A tyrosine flanked by a phenylalanine and a second tyrosine marks the binding site on the target, a protease inhibitor I42 family protein from Oceanirhabdus seepicola. Beside this aromatic loop lies a charged one. The binder is an antibody Fv with a heavy chain (HC) and a light chain (LC). Every structure and binding outcome here is a computer prediction, and none has been measured.

Target sequence: MCEKYLKEKKGTISILPFIPYYLKVGEDFVIELKENHFSSFRWHLSNYDRDLISLISKKSFDLAPIHILGRKHIVIWKFRSFYYGKITLQFNLYRSWEGINSSVEKLIYYITII

Starting design: VH: QVQLTESGPGLVAPSQSLSITCTVSGFSLSDKNVHWVRQPPGKGLEWLVVILSDGSTYYNSALKSRLSISKDNSKSQVFLKMNSLQTDDTAMYYCARLGNSGYWGQGTTLTVSS VL: DIELTQSPATLSVTPGDSVSLSCRASQSIYSLLHWYQQKSHESPRLLIKYASESMSGIPSRFSGSGSGTDFTLSINSVETEDFGMYFCQQTGTRQLTFGGGTKLEIK

Backbone model:
Amino acid sequence: MCEKYLKEKKGTISILPFIPYYLKVGEDFVIELKENHFSSFRWHLSNYDRDLISLISKKSFDLAPIHILGRKHIVIWKFRSFYYGKITLQFNLYRSWEGINSSVEKLIYYITII
Amino acid sequence: QVQLTESGPGLVAPSQSLSITCTVSGFSLSDKNVHWVRQPPGKGLEWLVVILSDGSTYYNSALKSRLSISKDNSKSQVFLKMNSLQTDDTAMYYCARLGNSGYWGQGTTLTVSS
Amino acid sequence: DIELTQSPATLSVTPGDSVSLSCRASQSIYSLLHWYQQKSHESPRLLIKYASESMSGIPSRFSGSGSGTDFTLSINSVETEDFGMYFCQQTGTRQLTFGGGTKLEIK
């Protein structure tokens, strides 16, 4: 496993889609999304409650040797809370030039900061 | 666009009660938290209270016995009441969405004077 | 309740000077410390979030540092539009608090 990948996740909570999570203010959380390295499809985050959380980093990591064609990479979306409340995050998978109406997959994350 | 507008009585006698209203537009009160913050003339900011999107409330502990907050989601209004006013309650009173977006009203001045 | 102590209360400087503003928390708030600027007759504006993360559109001469209890806002080469009040604010508890402020004024 890439050393940079593990460092990025240190001190964070990984969350899954569609499952409600209850997190404390000050806990960083991450959403890990897979993208095909050679595909044009990318995950896009819709508008979200910027009063309550910030996206503090978005980084990509390759998990396979470079000589393997069609390999995936993982994009880590790291968030930090500002204050208490309920948050819904929506991600859509589409080609950026085709827009959200061309989305082929949707993920929804439910977070409550307590 | 997002706007918050405070309205209040301006001048109030000591021992009376304050009632001020924050009228919001450009967002729903069922989706966002609203805070009240005051600032005495020439002095710093003092956080008073928050009402969460779900109606939960948290008060400044030093002022809790004198404060109450409520809202009417359908009227897009947040109501702040403060009892037993003293001259040191003279301040600019702001309603605000705190956090990354940082929307503040222009404030309404309260003067407590006999 | 978490008390935030800002120092100094006033900084008198000439444009071009570099300054540091201090904020000390009465207990650890990790990095949940935010810096606001307030110019005369205006509402506060968020400059720095989470101790060190600059808001979009904030000049690069502003920077924040610190964690735990001791925090610093630095302004490298003060410009005339920078004069005004600066407040720190914490979100480590439900009881939000602001510091008393530092006034940055022309010498």
């Amino acid at each position: 496993m890439c050393e940079k990948y593990l460092k990025e996740k240190k001190g964070t909570i990984s969350i899954l889609p569609f499952i409600p999570y209850y997190l404390k203010v000050g806990e960083d959380f991450v959403i890990e999304l897979k993208e095909n390295h050679f595909s044009s499809f990318r995950w896009h985050l819709s508008n979200y409650d910027r009063d309550l959380i910030s996206l503090i980093s978005k980084k990509s990591f390759d998990l396979a040797p470079i000589h393997i064609l069609g390999r995936k990479h993982i994009v880590i979306w790291k968030f930090r809370s500002f204050y208490y409340g309920k948050i819904t995050l929506q991600f859509n998978l589409y080609r950026s030039w085709e827009g959200i109406n061309s989305s082929v997959e949707k993920l929804i994350y439910y977070i409550t900061i307590i | 666009q997002v706007q918050l507008t405070e309205s209040g009585p301006g001048l109030v006698a000591p021992s009376q009660s304050l009632s001020i209203t924050c009228t919001v537009s450009g967002f729903s009160l069922s989706d966002k938290n609203v805070h009240w913050v005051r600032q005495p003339p020439g002095k710093g900011l003092e956080w008073l209270v928050v009402i969460l999107s779900d109606g939960s409330t948290y008060y400044n502990s030093a002022l809790k016995s004198r404060l109450s907050i409520s809202k009417d989601n359908s009227k897009s209004q947040v109501f702040l009441k403060m009892n037993s006013l003293q001259t040191d309650d003279t301040a600019m009173y702001y309603c605000a969405r705190l956090g990354n977006s940082g929307y503040w009203g222009q404030g309404t001045t309260l003067t407590v004077s006999s | 309740d978490i008390e935030l102590t800002q120092s100094p209360a006033t900084l008198s400087v000439t444009p071009g000077d570099s300054v540091s503003l201090s904020c000390r928390a009465s207990q650890s708030i990790y990095s949940l410390l935010h810096w606001y600027q307030q110019k005369s007759h205006e509402s506060p504006r968020l400059l720095i979030k989470y101790a060190s993360e600059s808001m979009s559109g904030i000049p690069s001469r502003f920077s924040g540092s610190g964690s735990g209890t001791d925090f610093t806002l630095s302004i490298n080469s003060v410009e005339t539009e920078d004069f005004g009040m600066y407040f720190c604010q914490q979100t480590g508890t439900r009881q939000l608090t602001f510091g008393g402020g530092t006034k940055l004024e022309i010498k």

Numbering is sequential along each chain shown, with no antibody scheme applied. At the start, target F82 rests against LC H34 and T91, target Y83 against HC H35, HC V50 and LC L96, and target Y84 against LC R94. In the charged loop, target D49 forms a salt bridge with HC K32, as does target D51 with HC R97. Each step modifies the working design, meaning the best so far, and is compared with it.

The first step pairs HC N33R in CDR-H1 with HC G99L in CDR-H3, and predicted binding moves downward. HC N33 hydrogen-bonds to the backbone of target Y84, while HC G99 only grazes target D51 and F82. Both replacements are larger, so crowding is plausible, but the variant cannot be placed reliably on the target and neither change can be singled out. The starting design stays.

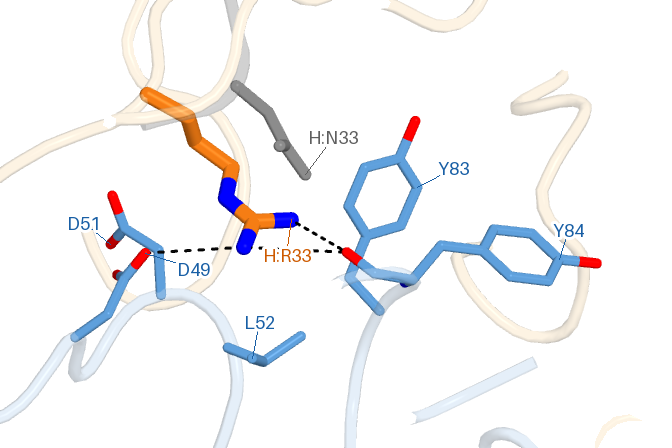
HC N33R near target D49, D51, Y83 and Y84, with the old side chain gray, the new one orange and target residues blue. Here and below, any dashes link polar atoms that lie close in one sampled model; the discussion ignores those that don't recur across predictions.

After HC S101R in CDR-H3, predicted binding is better than that of the working design. The serine hydrogen-bonds to target D51, whereas the arginine finds no lasting partner, and the backbone of LC R94 also loses its bond to target Y84. The contacts do not explain the gain, though longer-range attraction to the target's nearby aspartates is one possibility. HC R101 is carried forward.

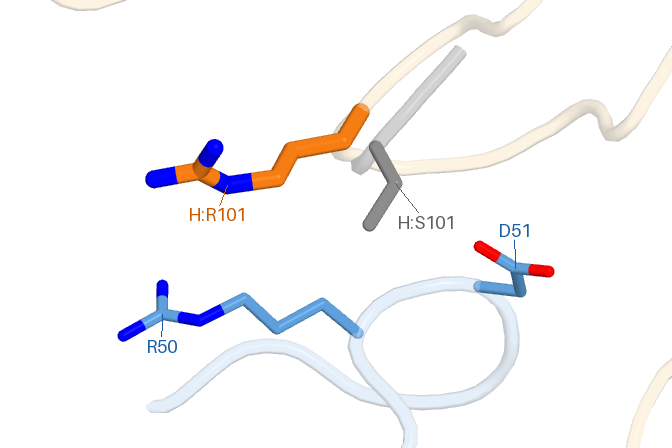
HC S101R beside target R50 and D51.

One would expect LC R94F, in CDR-L3, to bind far more weakly than the working design. The arginine lies against target Y84, and its backbone hydrogen-bonds to target Y83. No dependable bound arrangement emerges with phenylalanine. Since the backbone groups remain, the trouble presumably lies in trading a long, flexible, charged side chain for a rigid ring. The change is dropped.

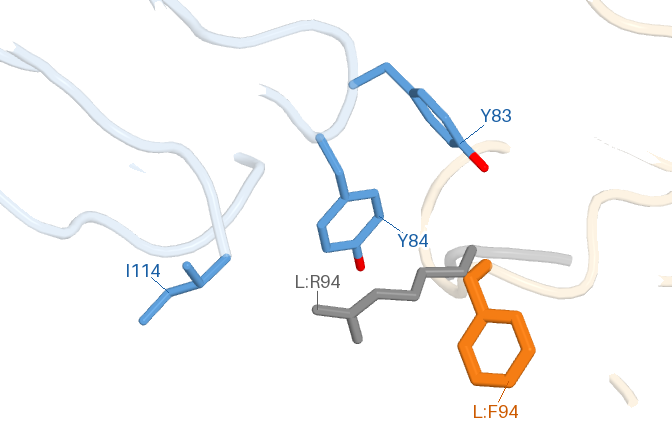
LC R94F, overlaid on the earlier design's pose, with target Y83, Y84 and I114.

HC G99Y is expected to weaken binding greatly. This CDR-H3 glycine sits at the edge of contact with target R50, D51 and F82, and how the tyrosine variant binds is uncertain. Glycine fits tight spaces and allows unusual backbone angles. Either property could explain why both this variant and the earlier one containing leucine fall behind. The glycine stays.

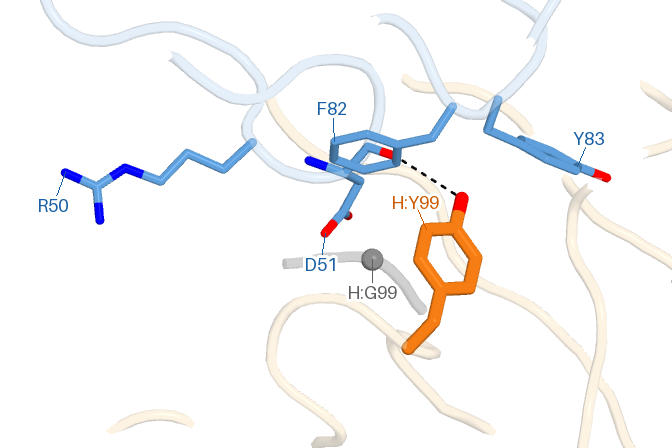
HC G99Y with target R50, D51, F82 and Y83.

The next step combines HC N33W with LC H34D in CDR-L1, and predicted binding moves sharply downward. In the working design, HC N33 bonds to the backbone of target Y84 and LC H34 touches target F82. The variant's contacts are unresolved. Tryptophan may be too bulky, or aspartate may be costly to bury beside a phenyl ring, but this step cannot separate the two. Neither is kept.

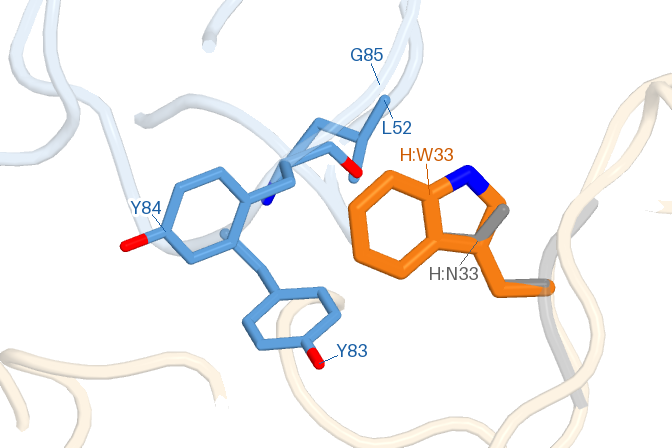
HC N33W, overlaid on the earlier design's pose, with target L52, Y83, Y84 and G85.

Modelled binding after LC R94L is far worse than that of the working design. Arginine's contact with target Y84 gives way to a complex too uncertain to read. An aliphatic side chain has now failed alongside an aromatic one, suggesting that hydrophobicity alone cannot replace arginine's reach or charge. LC R94 remains.

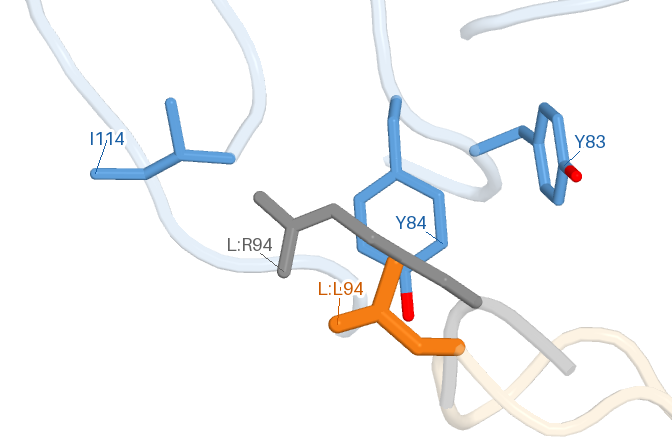
LC R94L near target Y83, Y84 and I114.

With LC R94Y and LC L96F together in CDR-L3, one would expect much weaker binding. The original residues meet target Y84 and Y83 respectively, and the new rings have no trustworthy placement. The loss agrees with the other replacements of LC R94, so it says little about LC L96F alone. Both changes are discarded.

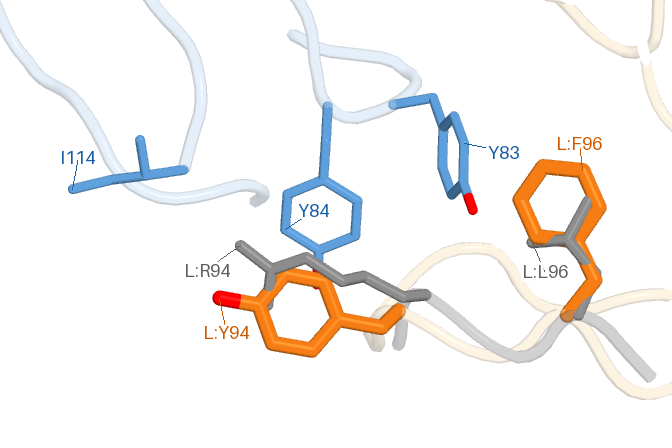
LC R94Y and L96F with target Y83, Y84 and I114.

LC T91M, also in CDR-L3, is expected to weaken binding severely. Threonine both presses against target F82 and hydrogen-bonds to its backbone. Methionine is longer and has no hydroxyl, so it may spoil a close polar fit, although there is no reliable structure to confirm this. The threonine is retained.

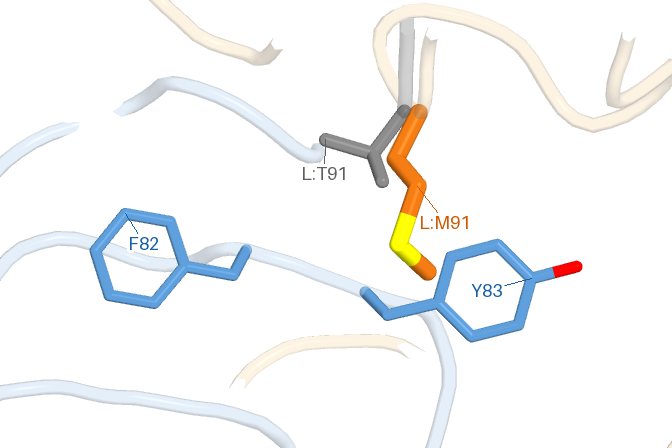
LC T91M beside target F82 and Y83.

For HC L98W in CDR-H3, the predicted direction of binding is steeply downward. Leucine merely brushes target D51 and F82, and the tryptophan variant settles into no convincing position. Light contact need not mean spare room: the leucine may support its own loop in a space too small for an indole ring. It stays.

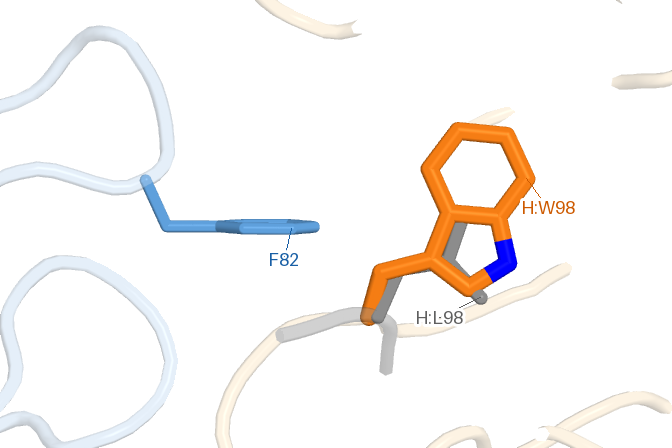
HC L98W near target F82.

Computed binding after HC N100S is on par with that of the working design. Both side chains let this part of CDR-H3 lie against target R50 and hydrogen-bond to its backbone, with the main-chain pairing preserved. Serine exchanges a bond to the backbone of target I53 for one to target S54, and HC R101 comes against target R50. The two small polar residues seem to do similar work, and the asparagine is kept.

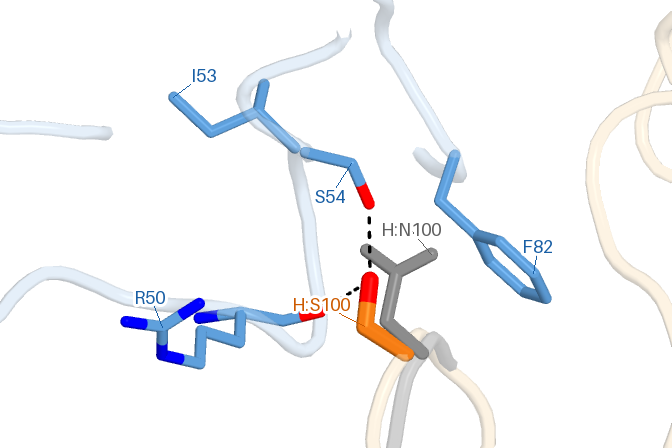
HC N100S with target R50, I53, S54 and F82.

One would expect the HC N33Y variant to bind the target far more weakly. Asparagine's short amide reaches the backbone of target Y84, while the tyrosine's partners cannot be established. Tyrosine can hydrogen-bond too, but its hydroxyl probably sits too far out to serve. This change comes alone, so it shows that the position is sensitive in itself. It is not adopted.

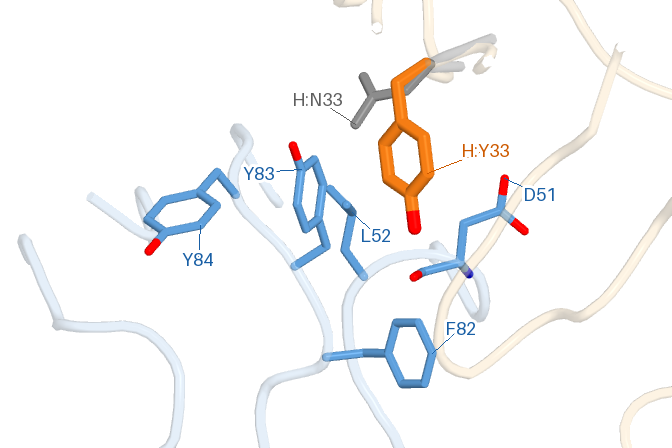
HC N33Y, overlaid on the earlier design's pose, with target D51, L52, F82, Y83 and Y84.

HC N33F is expected to weaken binding by a wide margin. The phenyl ring cannot reproduce the amide's bond to target Y84, and no credible complex results. Arginine, tryptophan, tyrosine and phenylalanine have all appeared here in losing variants, and all are larger than asparagine, which points to limited space. HC N33 stays.

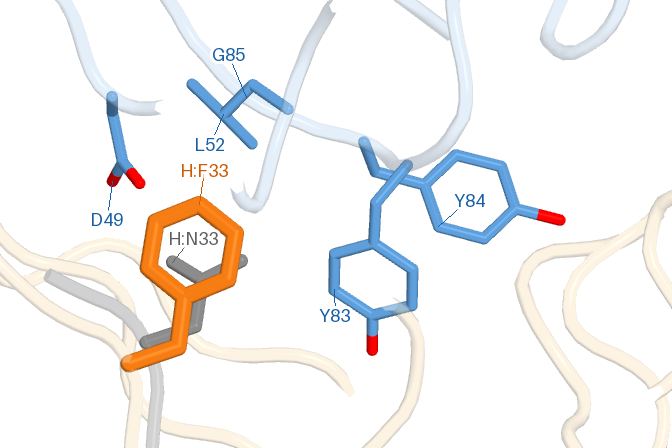
HC N33F near target D49, L52, Y83 and Y84.

When HC R101Q is paired with LC T93L in CDR-L3, predicted binding falls a long way. HC R101 has no consistent target contact, and LC T93 only skims target Y83 and Y84. With the variant's placement in doubt, the contacts offer no explanation. Lost charge or a disturbed loop could each contribute, and both changes are set aside.

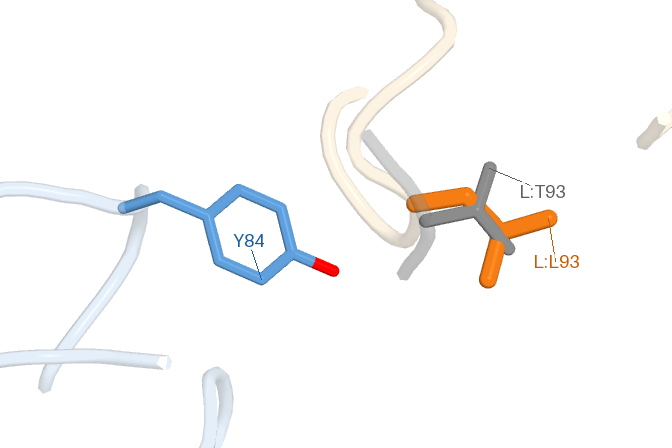
LC T93L beside target Y84.

After HC L52F in CDR-H2 and LC G92Y in CDR-L3, predicted binding is far better than that of the working design. HC L52 hardly reaches target Y83 and Y84, but phenylalanine packs against both. LC G92 is barely in touch with target V25 and Y84, whereas the tyrosine uses its backbone to hydrogen-bond to Y84. Meanwhile HC V50 loses contact with target Y83, and LC Y50 loses a bond to the backbone of target S81. Fuller coverage of the aromatic loop plausibly outweighs these losses, though the credit cannot be divided. Both changes enter the working design.

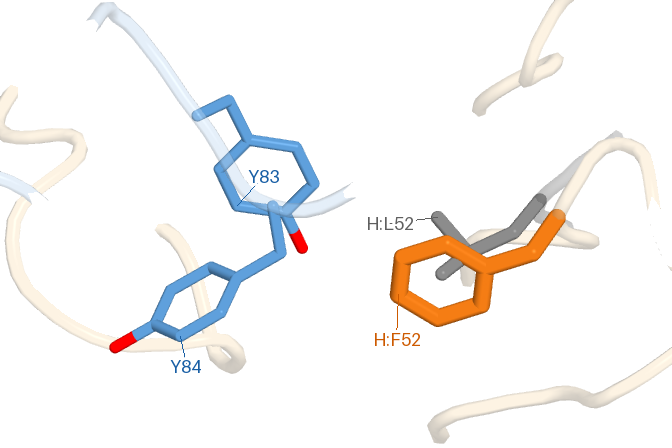
HC L52F with target Y83 and Y84.

One would expect LC Y50S, in CDR-L2, to bind more weakly than the working design. Tyrosine spans target R80 and F82, while serine touches F82 alone. HC R101 gains contact with target D51, but HC R97 loses its packing there and LC H34 parts from target F82. A broad side chain appears useful here, so the serine is rejected.

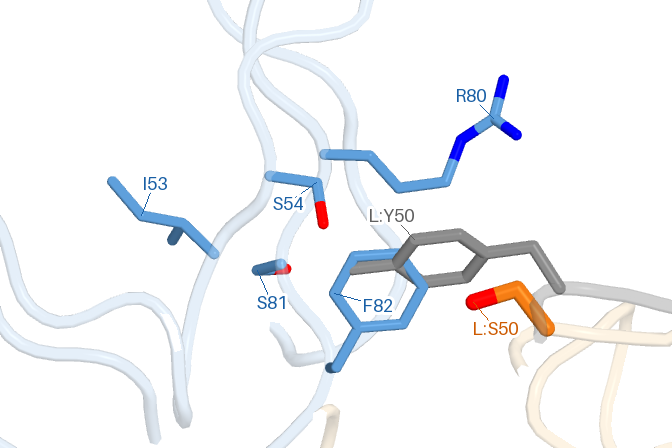
LC Y50S near target S54, R80, S81 and F82.

LC Y50W is expected to improve binding. Tryptophan preserves the contacts with target R80 and F82 and extends to target G26, while LC T91 gains packing against target Y83. Glycine leaves its backbone exposed, and the larger flat ring probably covers that surface where tyrosine falls short. LC W50 is carried forward.

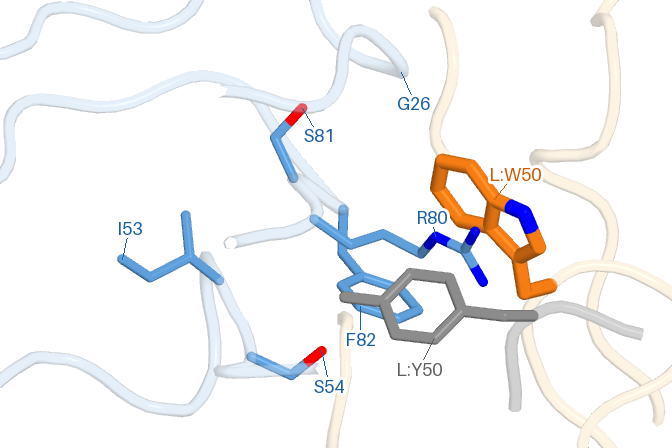
LC Y50W near target G26, R80, S81 and F82.

With HC F52E and the CDR-L1 change LC L32N, predicted binding stays about level. The glutamate gives up packing on target Y83 and Y84 for a salt bridge to target K86, which HC D54 and S56 also engage, and HC K32 gains a salt bridge to target D49. LC L32 covers target V25, G26 and F82, but asparagine scarcely meets V25. Hydrogen bonds from LC T91 to target F82 and from LC R94 to target Y83 disappear, as does HC R101's contact with target R50. Polar gains seem to offset the losses, and the working design is unchanged.

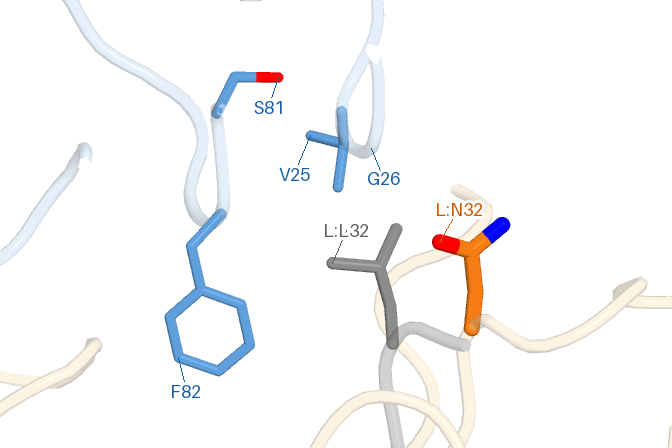
LC L32N with target V25, G26, S81 and F82.

Modelled binding after LC W50H is far worse than that of the working design. Histidine still meets target R80 and F82 and adds a hydrogen bond to the backbone of target S81, while HC K32 gains a salt bridge to target D49. Contact with target G26, however, is gone. Taken with serine and tyrosine, this suggests that broad ring surface matters more here than an added polar bond. Tryptophan stays.

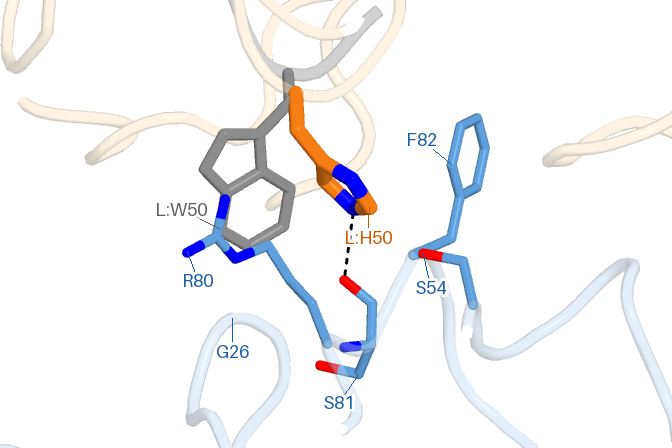
LC W50H near target G26, R80, S81 and F82.

The best design overall carries HC L52F, HC S101R, LC Y50W and LC G92Y. It is predicted to bind far better than the start, with moderate confidence in the modelled interface.

Final design: VH: QVQLTESGPGLVAPSQSLSITCTVSGFSLSDKNVHWVRQPPGKGLEWLVVIFSDGSTYYNSALKSRLSISKDNSKSQVFLKMNSLQTDDTAMYYCARLGNRGYWGQGTTLTVSS VL: DIELTQSPATLSVTPGDSVSLSCRASQSIYSLLHWYQQKSHESPRLLIKWASESMSGIPSRFSGSGSGTDFTLSINSVETEDFGMYFCQQTYTRQLTFGGGTKLEIK

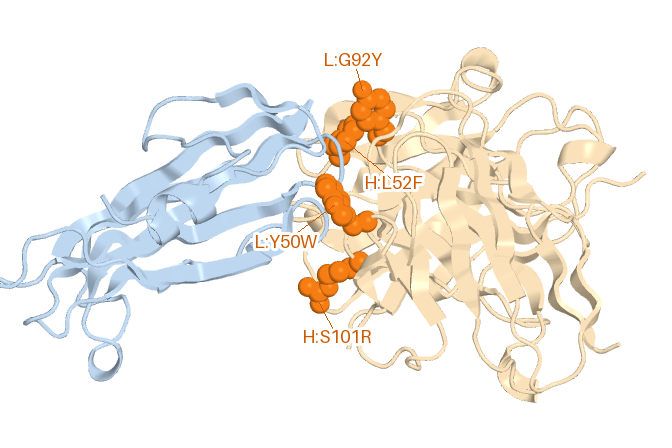
The whole final complex, with the target pale blue, the binder pale orange and side chains that differ from the start as orange spheres.

The predictions favor a binder that surrounds target F82, Y83 and Y84 with well-placed rings and nonpolar surface. Tryptophan is the best residue tried at LC 50, spanning target G26, R80 and F82, with LC L32 and H34 also meeting F82. HC F52 and LC Y92 are favored as a pair: in the final model the former covers target Y83 and Y84, and the latter rests on target K24 and V25. HC H35 and LC L96 add packing around target Y83. A more polar alternative that engages target K86 only breaks even.

Around that core, the favored design has complementary charges, with HC R97 facing target D51 and LC E53 facing target R80. A small polar residue, asparagine or serine, suits HC 100 along the charged loop's backbone. Arginine is preferred to serine at HC 101 for unclear reasons, since it ends up near the like charge of target R50.

The predictions also favor keeping arginine at LC 94, threonine at LC 91 and asparagine at HC 33, although that asparagine's hydrogen bond is absent from the final model. They argue against smaller side chains at LC 50, hydrophobic replacements at LC 94, and added bulk at HC 33, 98 or 99.